The target was a DUF3227 domain-containing protein from the TACK group.

Target sequence: MLGVNVGDLLRKASEALGPSIHDVLKFHLRKNLGEDPFLVVEKNPRRFLDALMLTAGSENAVVYLKLLCIQLNKMGININETEFINAFKERKPDKLKKALGLT

Starting nanobody, numbered sequentially along the chain: DVQLVESGGGLVQAGGSLRLSCAASGFTGPPLGMYWGRQAPGKGREWVSDIFKESGNKYYASSVKGRFTISRDNAKNTLYLQMNNLKPEDTALYYCVKVYVDEDMTLRDVWGQGTQVTVSS

Here is the predicted structure of the unmutated complex.
């Protein structure tokens, strides 16, 4: 069950940032959300963003999303940063899937 | 250049206390995260505790929860780890880490050299 989806792509991009940020943020996000944050982002990007802002702060949340965008581009997914970040403002994943080239 | 200098380590009897400090210097913006780690001889690195400045959220490894307290002094740009009721298994090199993004949007990890904590039985 390792199909390419939003959660898997973002998890891989986050892992590429290294344990100093990925493991720390994942732990805190899981505590806030009550479930795996990368499963949450598949269904409700805004809920992921809200938890991230509560965990790390608004400025750090945006920086993290920019770092994810950089990693996704390194993985060969040609991502427009503004479209990617704005897609997290939606409670449904449609725009995020489109930004990632999944739709 | 960002530099981290840890201090406050030493030899202490089991049940004792130490307070570790991590002073950050150099020009930096707000960090993505700052935390304490430790490495016992012959073992891998272990996350001990972290804190996010903006939100105030804190984390503690289960092995230290209830005994260790992380805090920041924003005016001094210093991260602290208060360690109480120390046990021999707490013996390790304790280091702080600052994760930040430079002006080129490159993720940087800065690691201190560490401060040795040795807890005798």
């Amino acid at each position: 069950m390792l199909g390419v989806n939003v959660g898997d792509l973002l998890r891989k991009a986050s892992e590429a940032l290294g344990p100093s940020i990925h493991d720390v943020l994942k732990f805190h996000l899981r505590k806030n959300l009550g479930e795996d944050p990368f499963l949450v982002v598949e269904k409700n990007p805004r809920r992921f963003l809200d938890a991230l802002m509560l965990t790390a702060g608004s400025e750090n949340a945006v920086v993290y999303l920019k770092l994810l965008c950089i990693q996704l581009n390194k993985m060969g997914i040609n991502i427009n940063e503004t479209e990617f970040i704005n897609a997290f403002k939606e409670r449904k994943p449609d725009k995020l899937k489109k930004a990632l080239g999944l739709t | 250049d960002v530099q981290l200098v840890e201090s406050g380590g030493g030899l202490v009897q089991a049940g004792g206390s130490l307070r570790l400090s991590c002073a950050a210097s150099g020009f930096t913006g707000p960090p993505l995260g700052m935390y304490w780690g430790r490495q016992a001889p012959g073992k891998g690195r272990e996350w001990v505790s972290d804190i996010f400045k903006e939100s105030g959220n804190k984390y503690y490894a289960s092995s230290v929860k209830g005994r260790f307290t992380i805090s920041r002094d924003n005016a001094k740009n210093t991260l602290y780890l208060q360690m109480n009721n120390l046990k021999p298994e707490d013996t390790a090199l304790y280091y702080c880490v600052k994760v930040y993004v430079d002006e080129d949007m490159t993720l940087r990890d800065v690691w201190g050299q560490g401060t040795q904590v040795t807890v005798s039985s």

All structures and binding outcomes here were computed predictions, and none was measured.

## Round 1: Asn57Gln

Asn57Gln weakened predicted binding. In the binder's CDR2 loop, Asn57 had hydrogen-bonded to the backbone of target Leu54 and Thr55. Glutamine kept the amide but added a carbon, perhaps overshooting those partners, although the complex was modelled too uncertainly to tell.

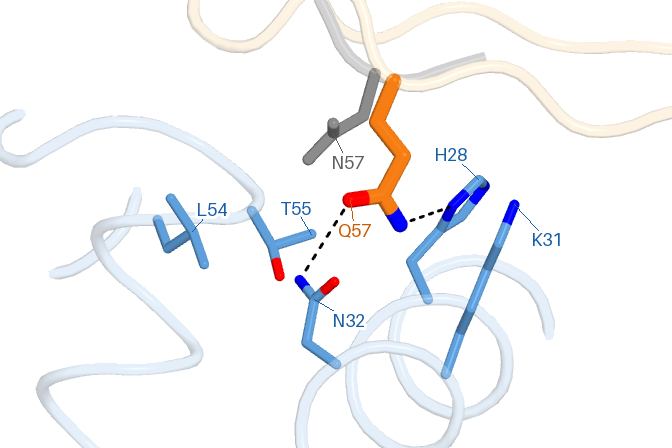
Asn57Gln near target Leu54 and Thr55, with the old side chain gray, the new one orange and target residues blue. In every panel, a dashed line is a polar contact in that particular model; a bond that most other predictions lack is treated as absent in the text.

## Round 2: Phe52Gln

With Phe52Gln, predicted affinity fell. This CDR2 ring had rested against target Val24, Leu25, His28, Thr55 and Ala56. No reliable pose emerged for the mutant, but a polar amide was probably a poor match for that largely nonpolar patch.

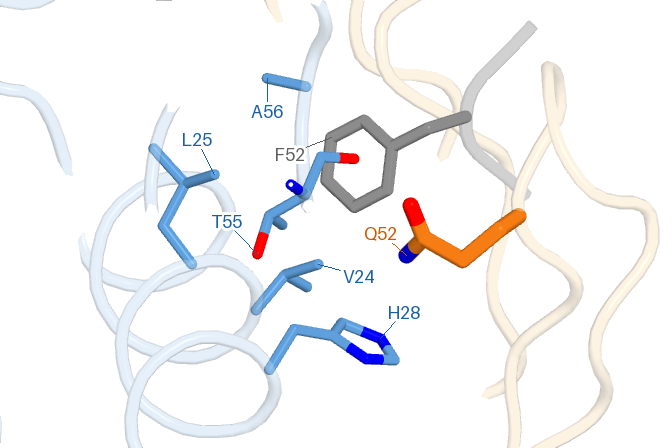
Phe52Gln beside target Val24, Leu25, His28, Thr55 and Ala56.

## Round 3: Asn57Asp

The modelled interaction got weaker with Asn57Asp, so the starting sequence remained the working design. The mutant's placement was uncertain. Aspartate matched asparagine in size but lacked its hydrogen-bond donor, a plausible handicap beside the backbone of target Leu54 and Thr55.

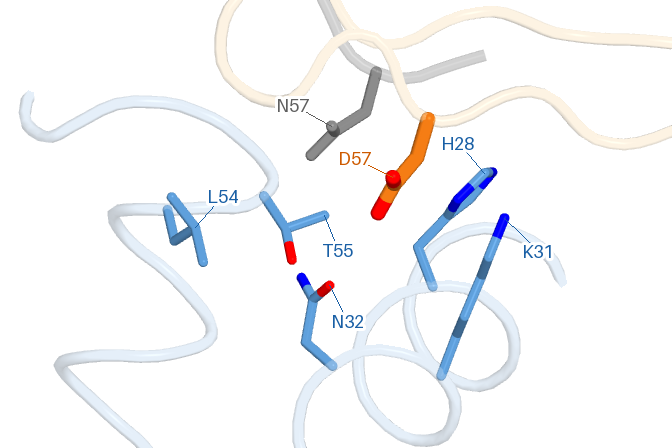
Asn57Asp near target His28, Leu54 and Thr55.

## Round 4: Gly33Phe

Gly33Phe made predicted binding far stronger and entered the working design. Glycine at this CDR1 position had made no steady contact, whereas phenylalanine lay against Ile21 and Val24 on a target helix, probably filling an empty nonpolar space. The binder's framework residue Trp47 also gained contact with target Phe27 and His28, while binder Pro31 lost its backbone hydrogen bond to target Asn60.

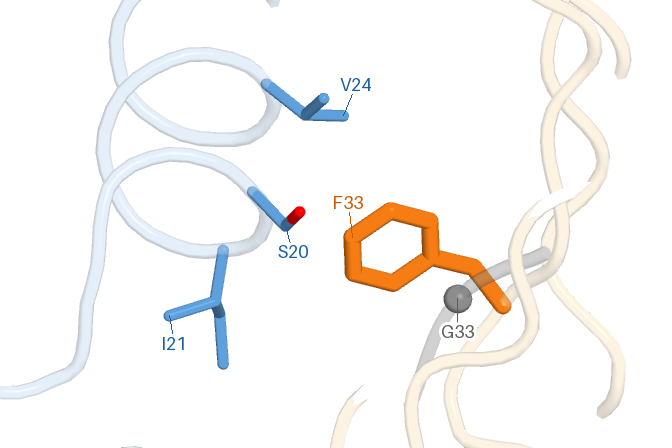
Gly33Phe beside target Ser20, Ile21 and Val24.

## Round 5: Asp109Ser

Predicted affinity dropped with Asp109Ser. In CDR3, Asp109 had hydrogen-bonded to target Ser20, which the shorter serine only grazed. The backbone of binder Leu32 gained a hydrogen bond to target Asn60, but that apparently did not cover the loss.

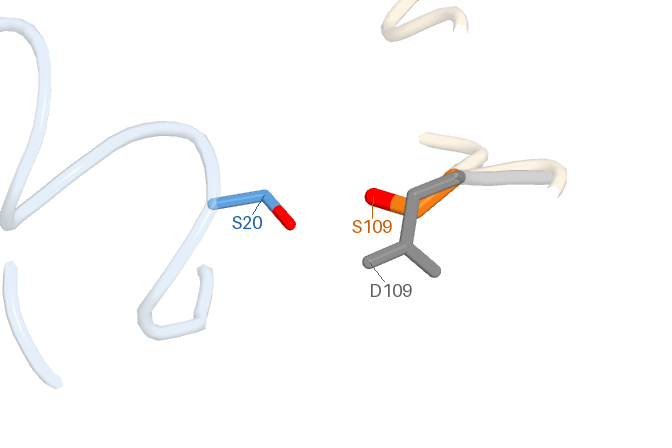
Asp109Ser beside target Ser20.

## Round 6: Leu32Thr

Leu32Thr left the modelled interaction far weaker. This CDR1 leucine had leaned on target Asn60, and the threonine variant could not be placed with confidence. That contact hardly explained so large a loss, so leucine may also have supported the loop's shape.

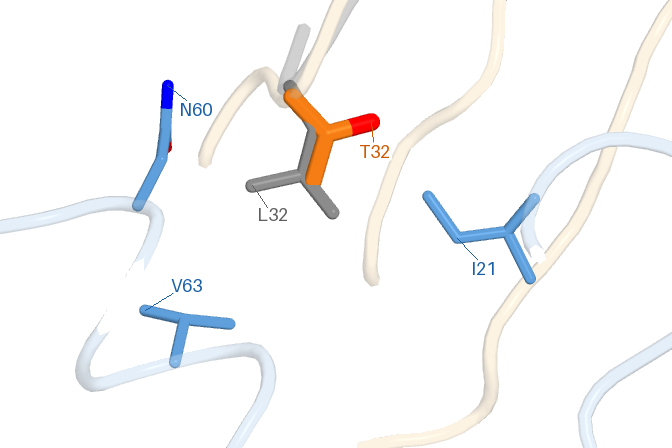
Leu32Thr near target Ile21, Asn60 and Val63.

## Round 7: Phe52Asn

Predicted binding was much weaker with Phe52Asn. As with glutamine, the model gave no dependable pose. A small polar side chain presumably could not replace a ring that spanned from target Val24, Leu25 and His28 across to Thr55 and Ala56.

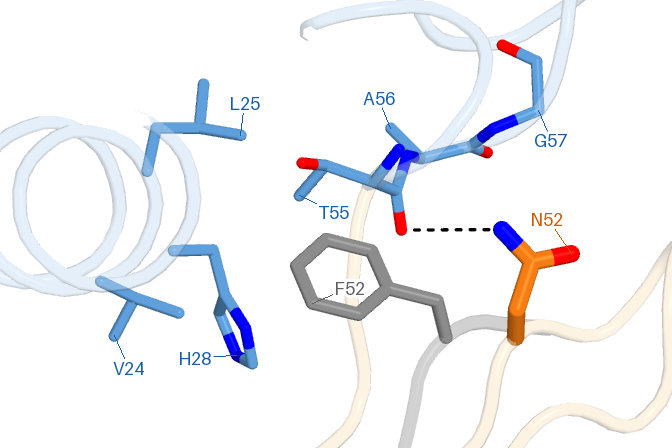
Phe52Asn with target Val24, Leu25, His28, Thr55 and Ala56.

## Round 8: Asn57Gln

Asn57Gln, now tried with binder Phe33 present, left predicted affinity about the same and was not kept. Glutamine gave up the hydrogen bonds to the backbone of target Leu54 and Thr55 and simply rested against Thr55. The contrast with round 1 suggested that a better anchored interface could absorb this change.

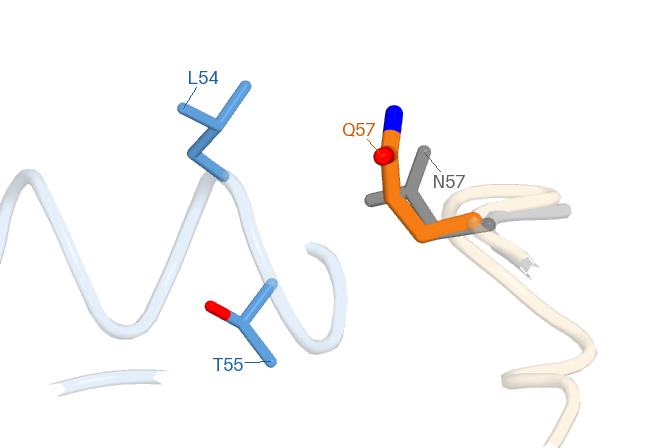
Asn57Gln beside target Leu54 and Thr55.

## Round 9: Val97Tyr

With Val97Tyr, predicted affinity fell sharply. Valine at the base of CDR3 had only brushed target Ser20, while tyrosine pressed against it. Binder Tyr35 and Asp109 both lost their hydrogen bonds to that serine, and binder Phe52 lost contact with target Val24. The bulky ring seemed to crowd out useful interactions, outweighing a new backbone hydrogen bond from binder Leu32 to target Asn60.

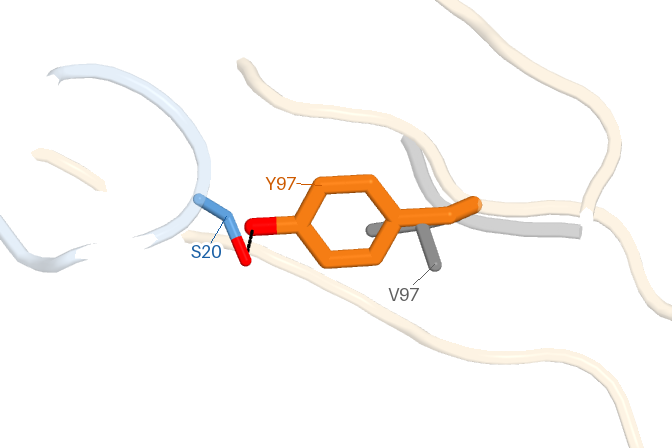
Val97Tyr beside target Ser20.

## Round 10: Asn57Glu

Asn57Glu weakened the modelled interaction. Glutamate touched target Thr55 but made neither of asparagine's hydrogen bonds. Despite some new packing elsewhere, binder Trp47 and Tyr59 lost contact with target His28, and binder Asp109 lost its bond to target Ser20. Since glutamine had been tolerated in the same design, the negative charge was the likely problem.

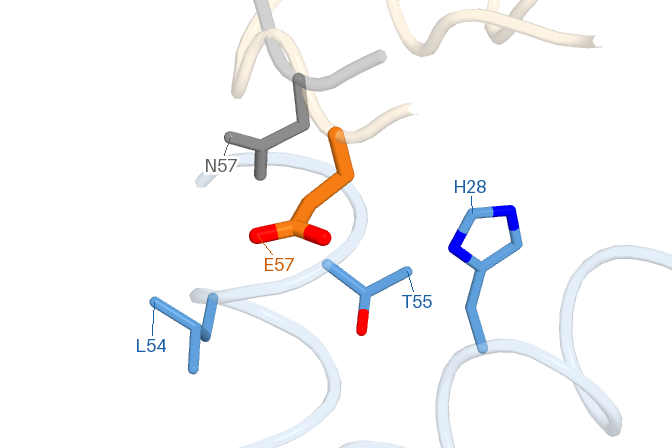
Asn57Glu near target His28, Leu54 and Thr55.

## Round 11: Phe52Met

Predicted binding became far weaker with Phe52Met. The new contacts could not be reliably modelled. Because methionine was nonpolar too, the result suggested that the patch around target Val24, Leu25 and His28 needed the breadth and rigidity of a ring as well as hydrophobicity.

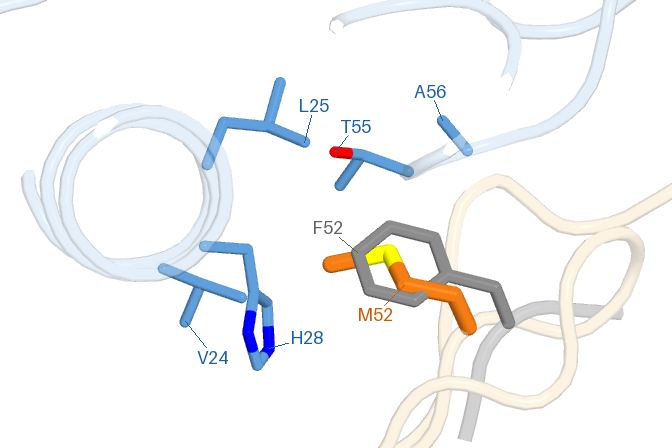
Phe52Met beside target Val24, Leu25, His28, Thr55 and Ala56.

## Round 12: Phe33Val

Phe33Val lowered predicted affinity. Where the CDR1 phenylalanine had covered target Ile21 and Val24, valine scarcely reached Ile21. Together with the original glycine, this pointed to a gap that only a large side chain could bridge.

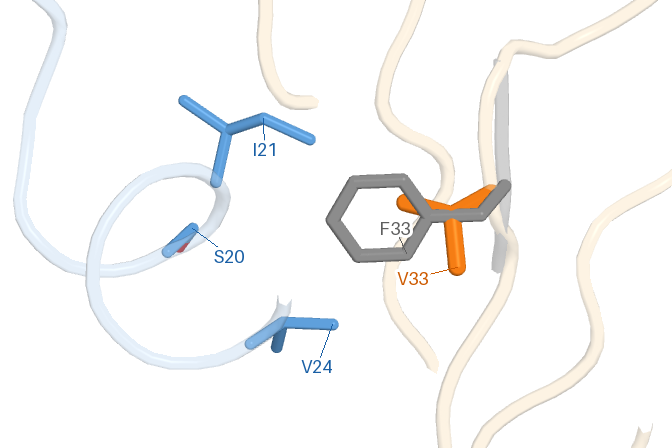
Phe33Val near target Ser20, Ile21 and Val24.

## Round 13: Ser55Leu

The modelled interaction got much weaker with Ser55Leu. This CDR2 serine had hydrogen-bonded to the backbone of target Thr55 and sat against Ala56. Leucine did neither and touched target Gly57 instead. The close approach to the backbone probably suited a small hydroxyl better than a bulky hydrocarbon.

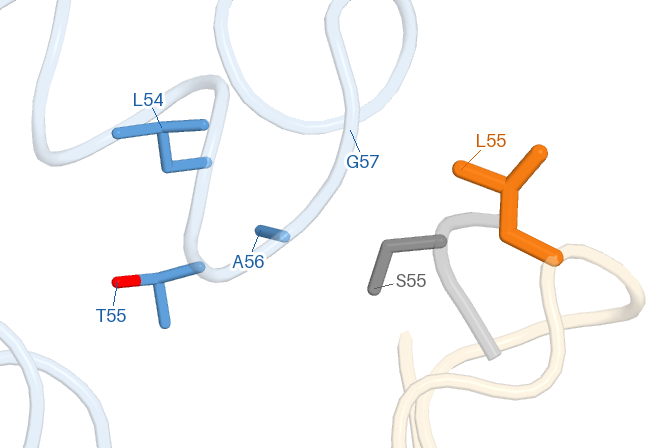
Ser55Leu beside target Thr55, Ala56 and Gly57.

## Round 14: Glu54Tyr

Glu54Tyr gave weaker predicted binding. In CDR2, Glu54 had lain against target Gly57 and Glu59 and hydrogen-bonded to the backbone of Ser58, Glu59 and Asn60. Tyrosine touched target Glu59 and Asn60 without those bonds, and contacts elsewhere were both gained and lost. The carboxylate probably capped exposed backbone NH groups at the start of a helix, a benefit exceeding any repulsion from target Glu59.

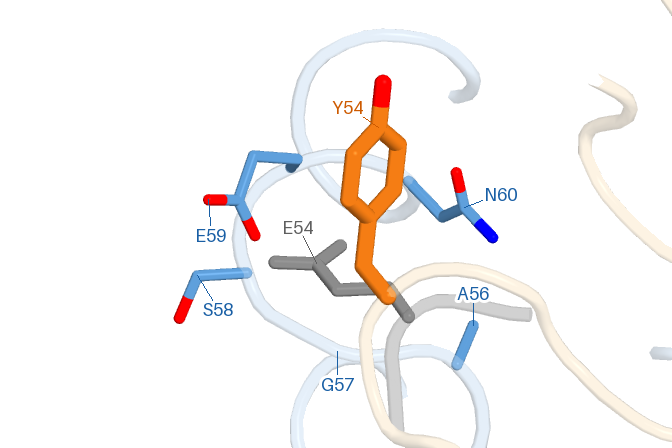
Glu54Tyr near target Gly57, Ser58, Glu59 and Asn60.

## Round 15: Lys53Val

Predicted affinity rose with Lys53Val, which joined Gly33Phe in the working design. Neither residue at this CDR2 position made steady contact with the target, and the only gain was binder Phe33 reaching target Ser20. The contacts left the improvement largely unexplained, though valine may have steadied the loop.

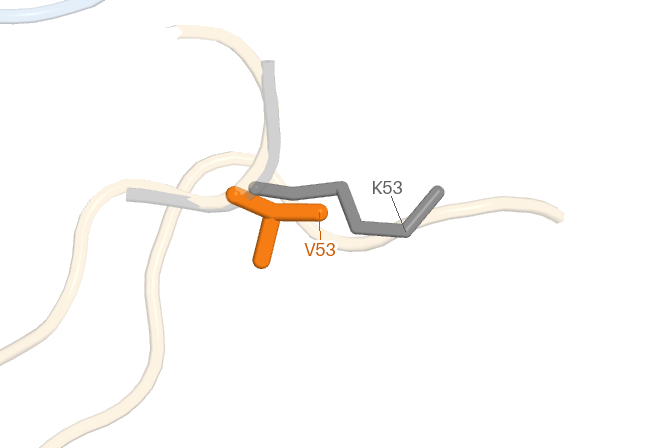
Lys53Val, with no target residue close enough to be drawn.

## Round 16: Glu54Thr

Glu54Thr made the modelled interaction far weaker. Threonine hydrogen-bonded to target Asn60 but lost glutamate's hold along the backbone from Ser58 to Asn60, as well as the packing against Gly57 and Glu59. It seemed to lack both the reach and the charge for this site.

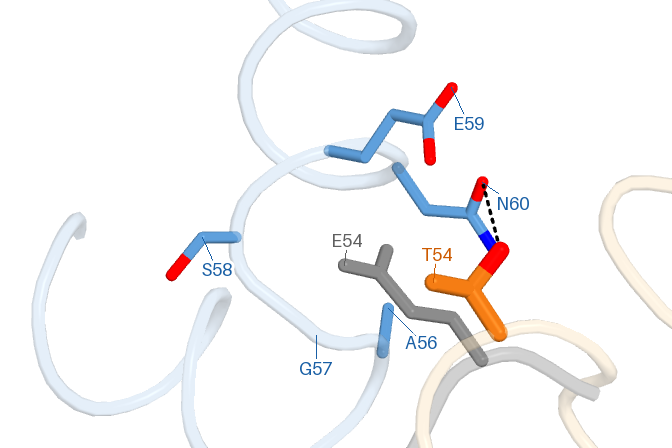
Glu54Thr beside target Gly57, Ser58, Glu59 and Asn60.

## Round 17: Pro30Arg

With Pro30Arg, predicted binding was stronger, and the mutation was carried forward. Proline in CDR1 had had no steady partner, whereas arginine formed a salt bridge with target Glu59, hydrogen-bonded to Asn60 and lay against Val63. Its long stem and positive tip appeared well matched to this mixed surface. Binder Pro31 also regained its backbone bond to target Asn60, and binder Val101 picked up contact with target Leu67.

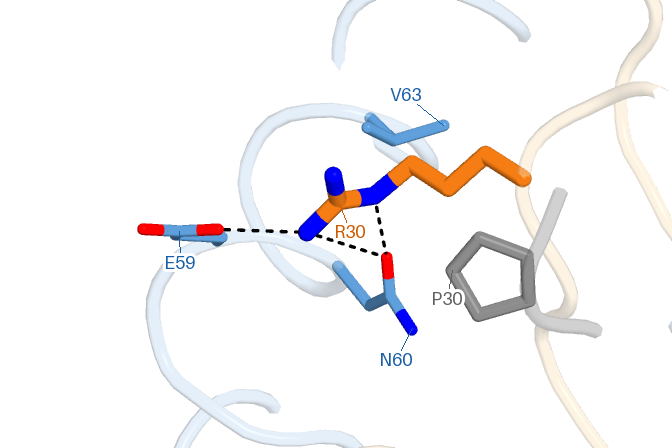
Pro30Arg near target Glu59, Asn60 and Val63, with the old binder laid onto the new pose.

## Round 18: Glu54Ser

Predicted affinity fell with Glu54Ser. Serine touched target Asn60 but made none of glutamate's hydrogen bonds to the backbone. As with tyrosine and threonine, removing the like charge beside target Glu59 apparently did not repay the loss of those bonds.

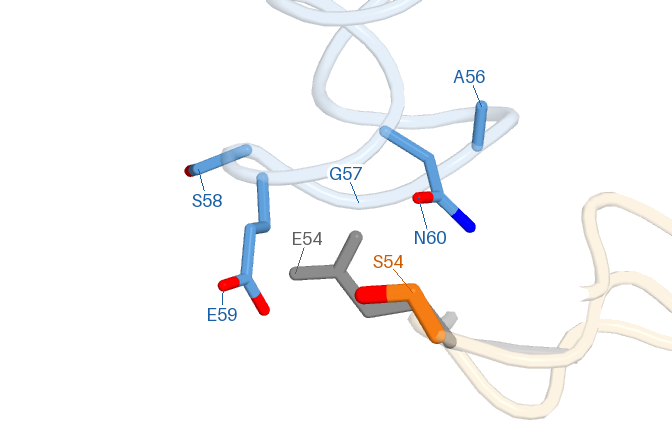
Glu54Ser with target Gly57, Ser58, Glu59 and Asn60.

## Round 19: Met105Phe

Met105Phe left the modelled interaction essentially unchanged, so methionine stayed. At this CDR3 position it had rested on target Lys66, Leu67 and Ile70, and phenylalanine kept those partners while adding Val63. This helix face seemed to accept either large nonpolar side chain, with no clear reward for the extra contact.

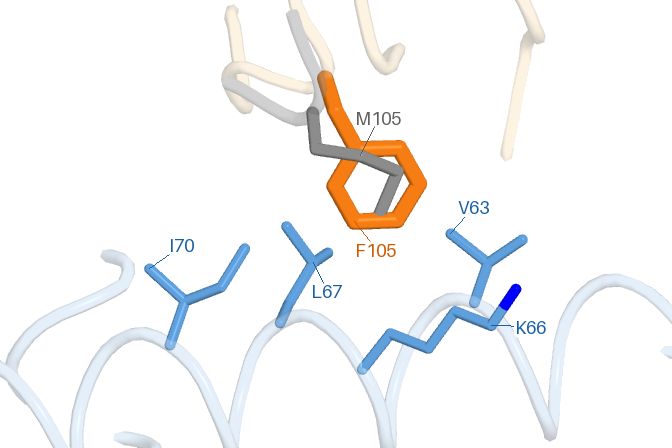
Met105Phe beside target Val63, Lys66, Leu67 and Ile70.

## The final design

The best design combined Pro30Arg, Gly33Phe and Lys53Val, and its predicted binding was far stronger than that of the start, with a confidently modelled interface.

Final sequence: DVQLVESGGGLVQAGGSLRLSCAASGFTGRPLFMYWGRQAPGKGREWVSDIFVESGNKYYASSVKGRFTISRDNAKNTLYLQMNNLKPEDTALYYCVKVYVDEDMTLRDVWGQGTQVTVSS

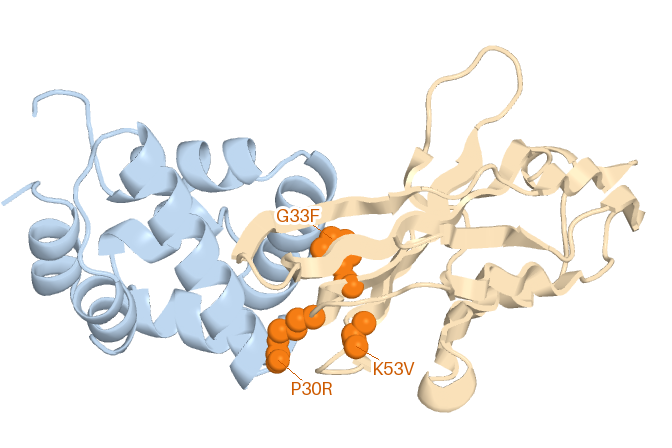
The final complex, with the target pale blue, the binder pale orange and the side chains that differed from the start as orange spheres.

## What the target wanted from a binder

The predictions favored aromatic rings at binder positions 33 and 52, covering the nonpolar surface around target Ile21, Val24 and Leu25. They preferred leucine to threonine at binder position 32 and valine to lysine at 53, and accepted methionine or phenylalanine at 105.

Around that core, they favored well-placed polar groups on the binder: Glu54 at the target backbone from Ser58 to Asn60, Ser55 at the backbone of target Thr55, Arg30 opposite target Glu59, and Asp109 alongside Tyr35 at target Ser20. Binder position 57 did best with a neutral amide, asparagine being the safer choice, although it was not among the final design's steady contacts.

The changes to avoid in the binder, by these predictions, were removing either ring, putting an acid at 57, adding bulk at 55 or 97, and giving up the carboxylate at 54 or 109.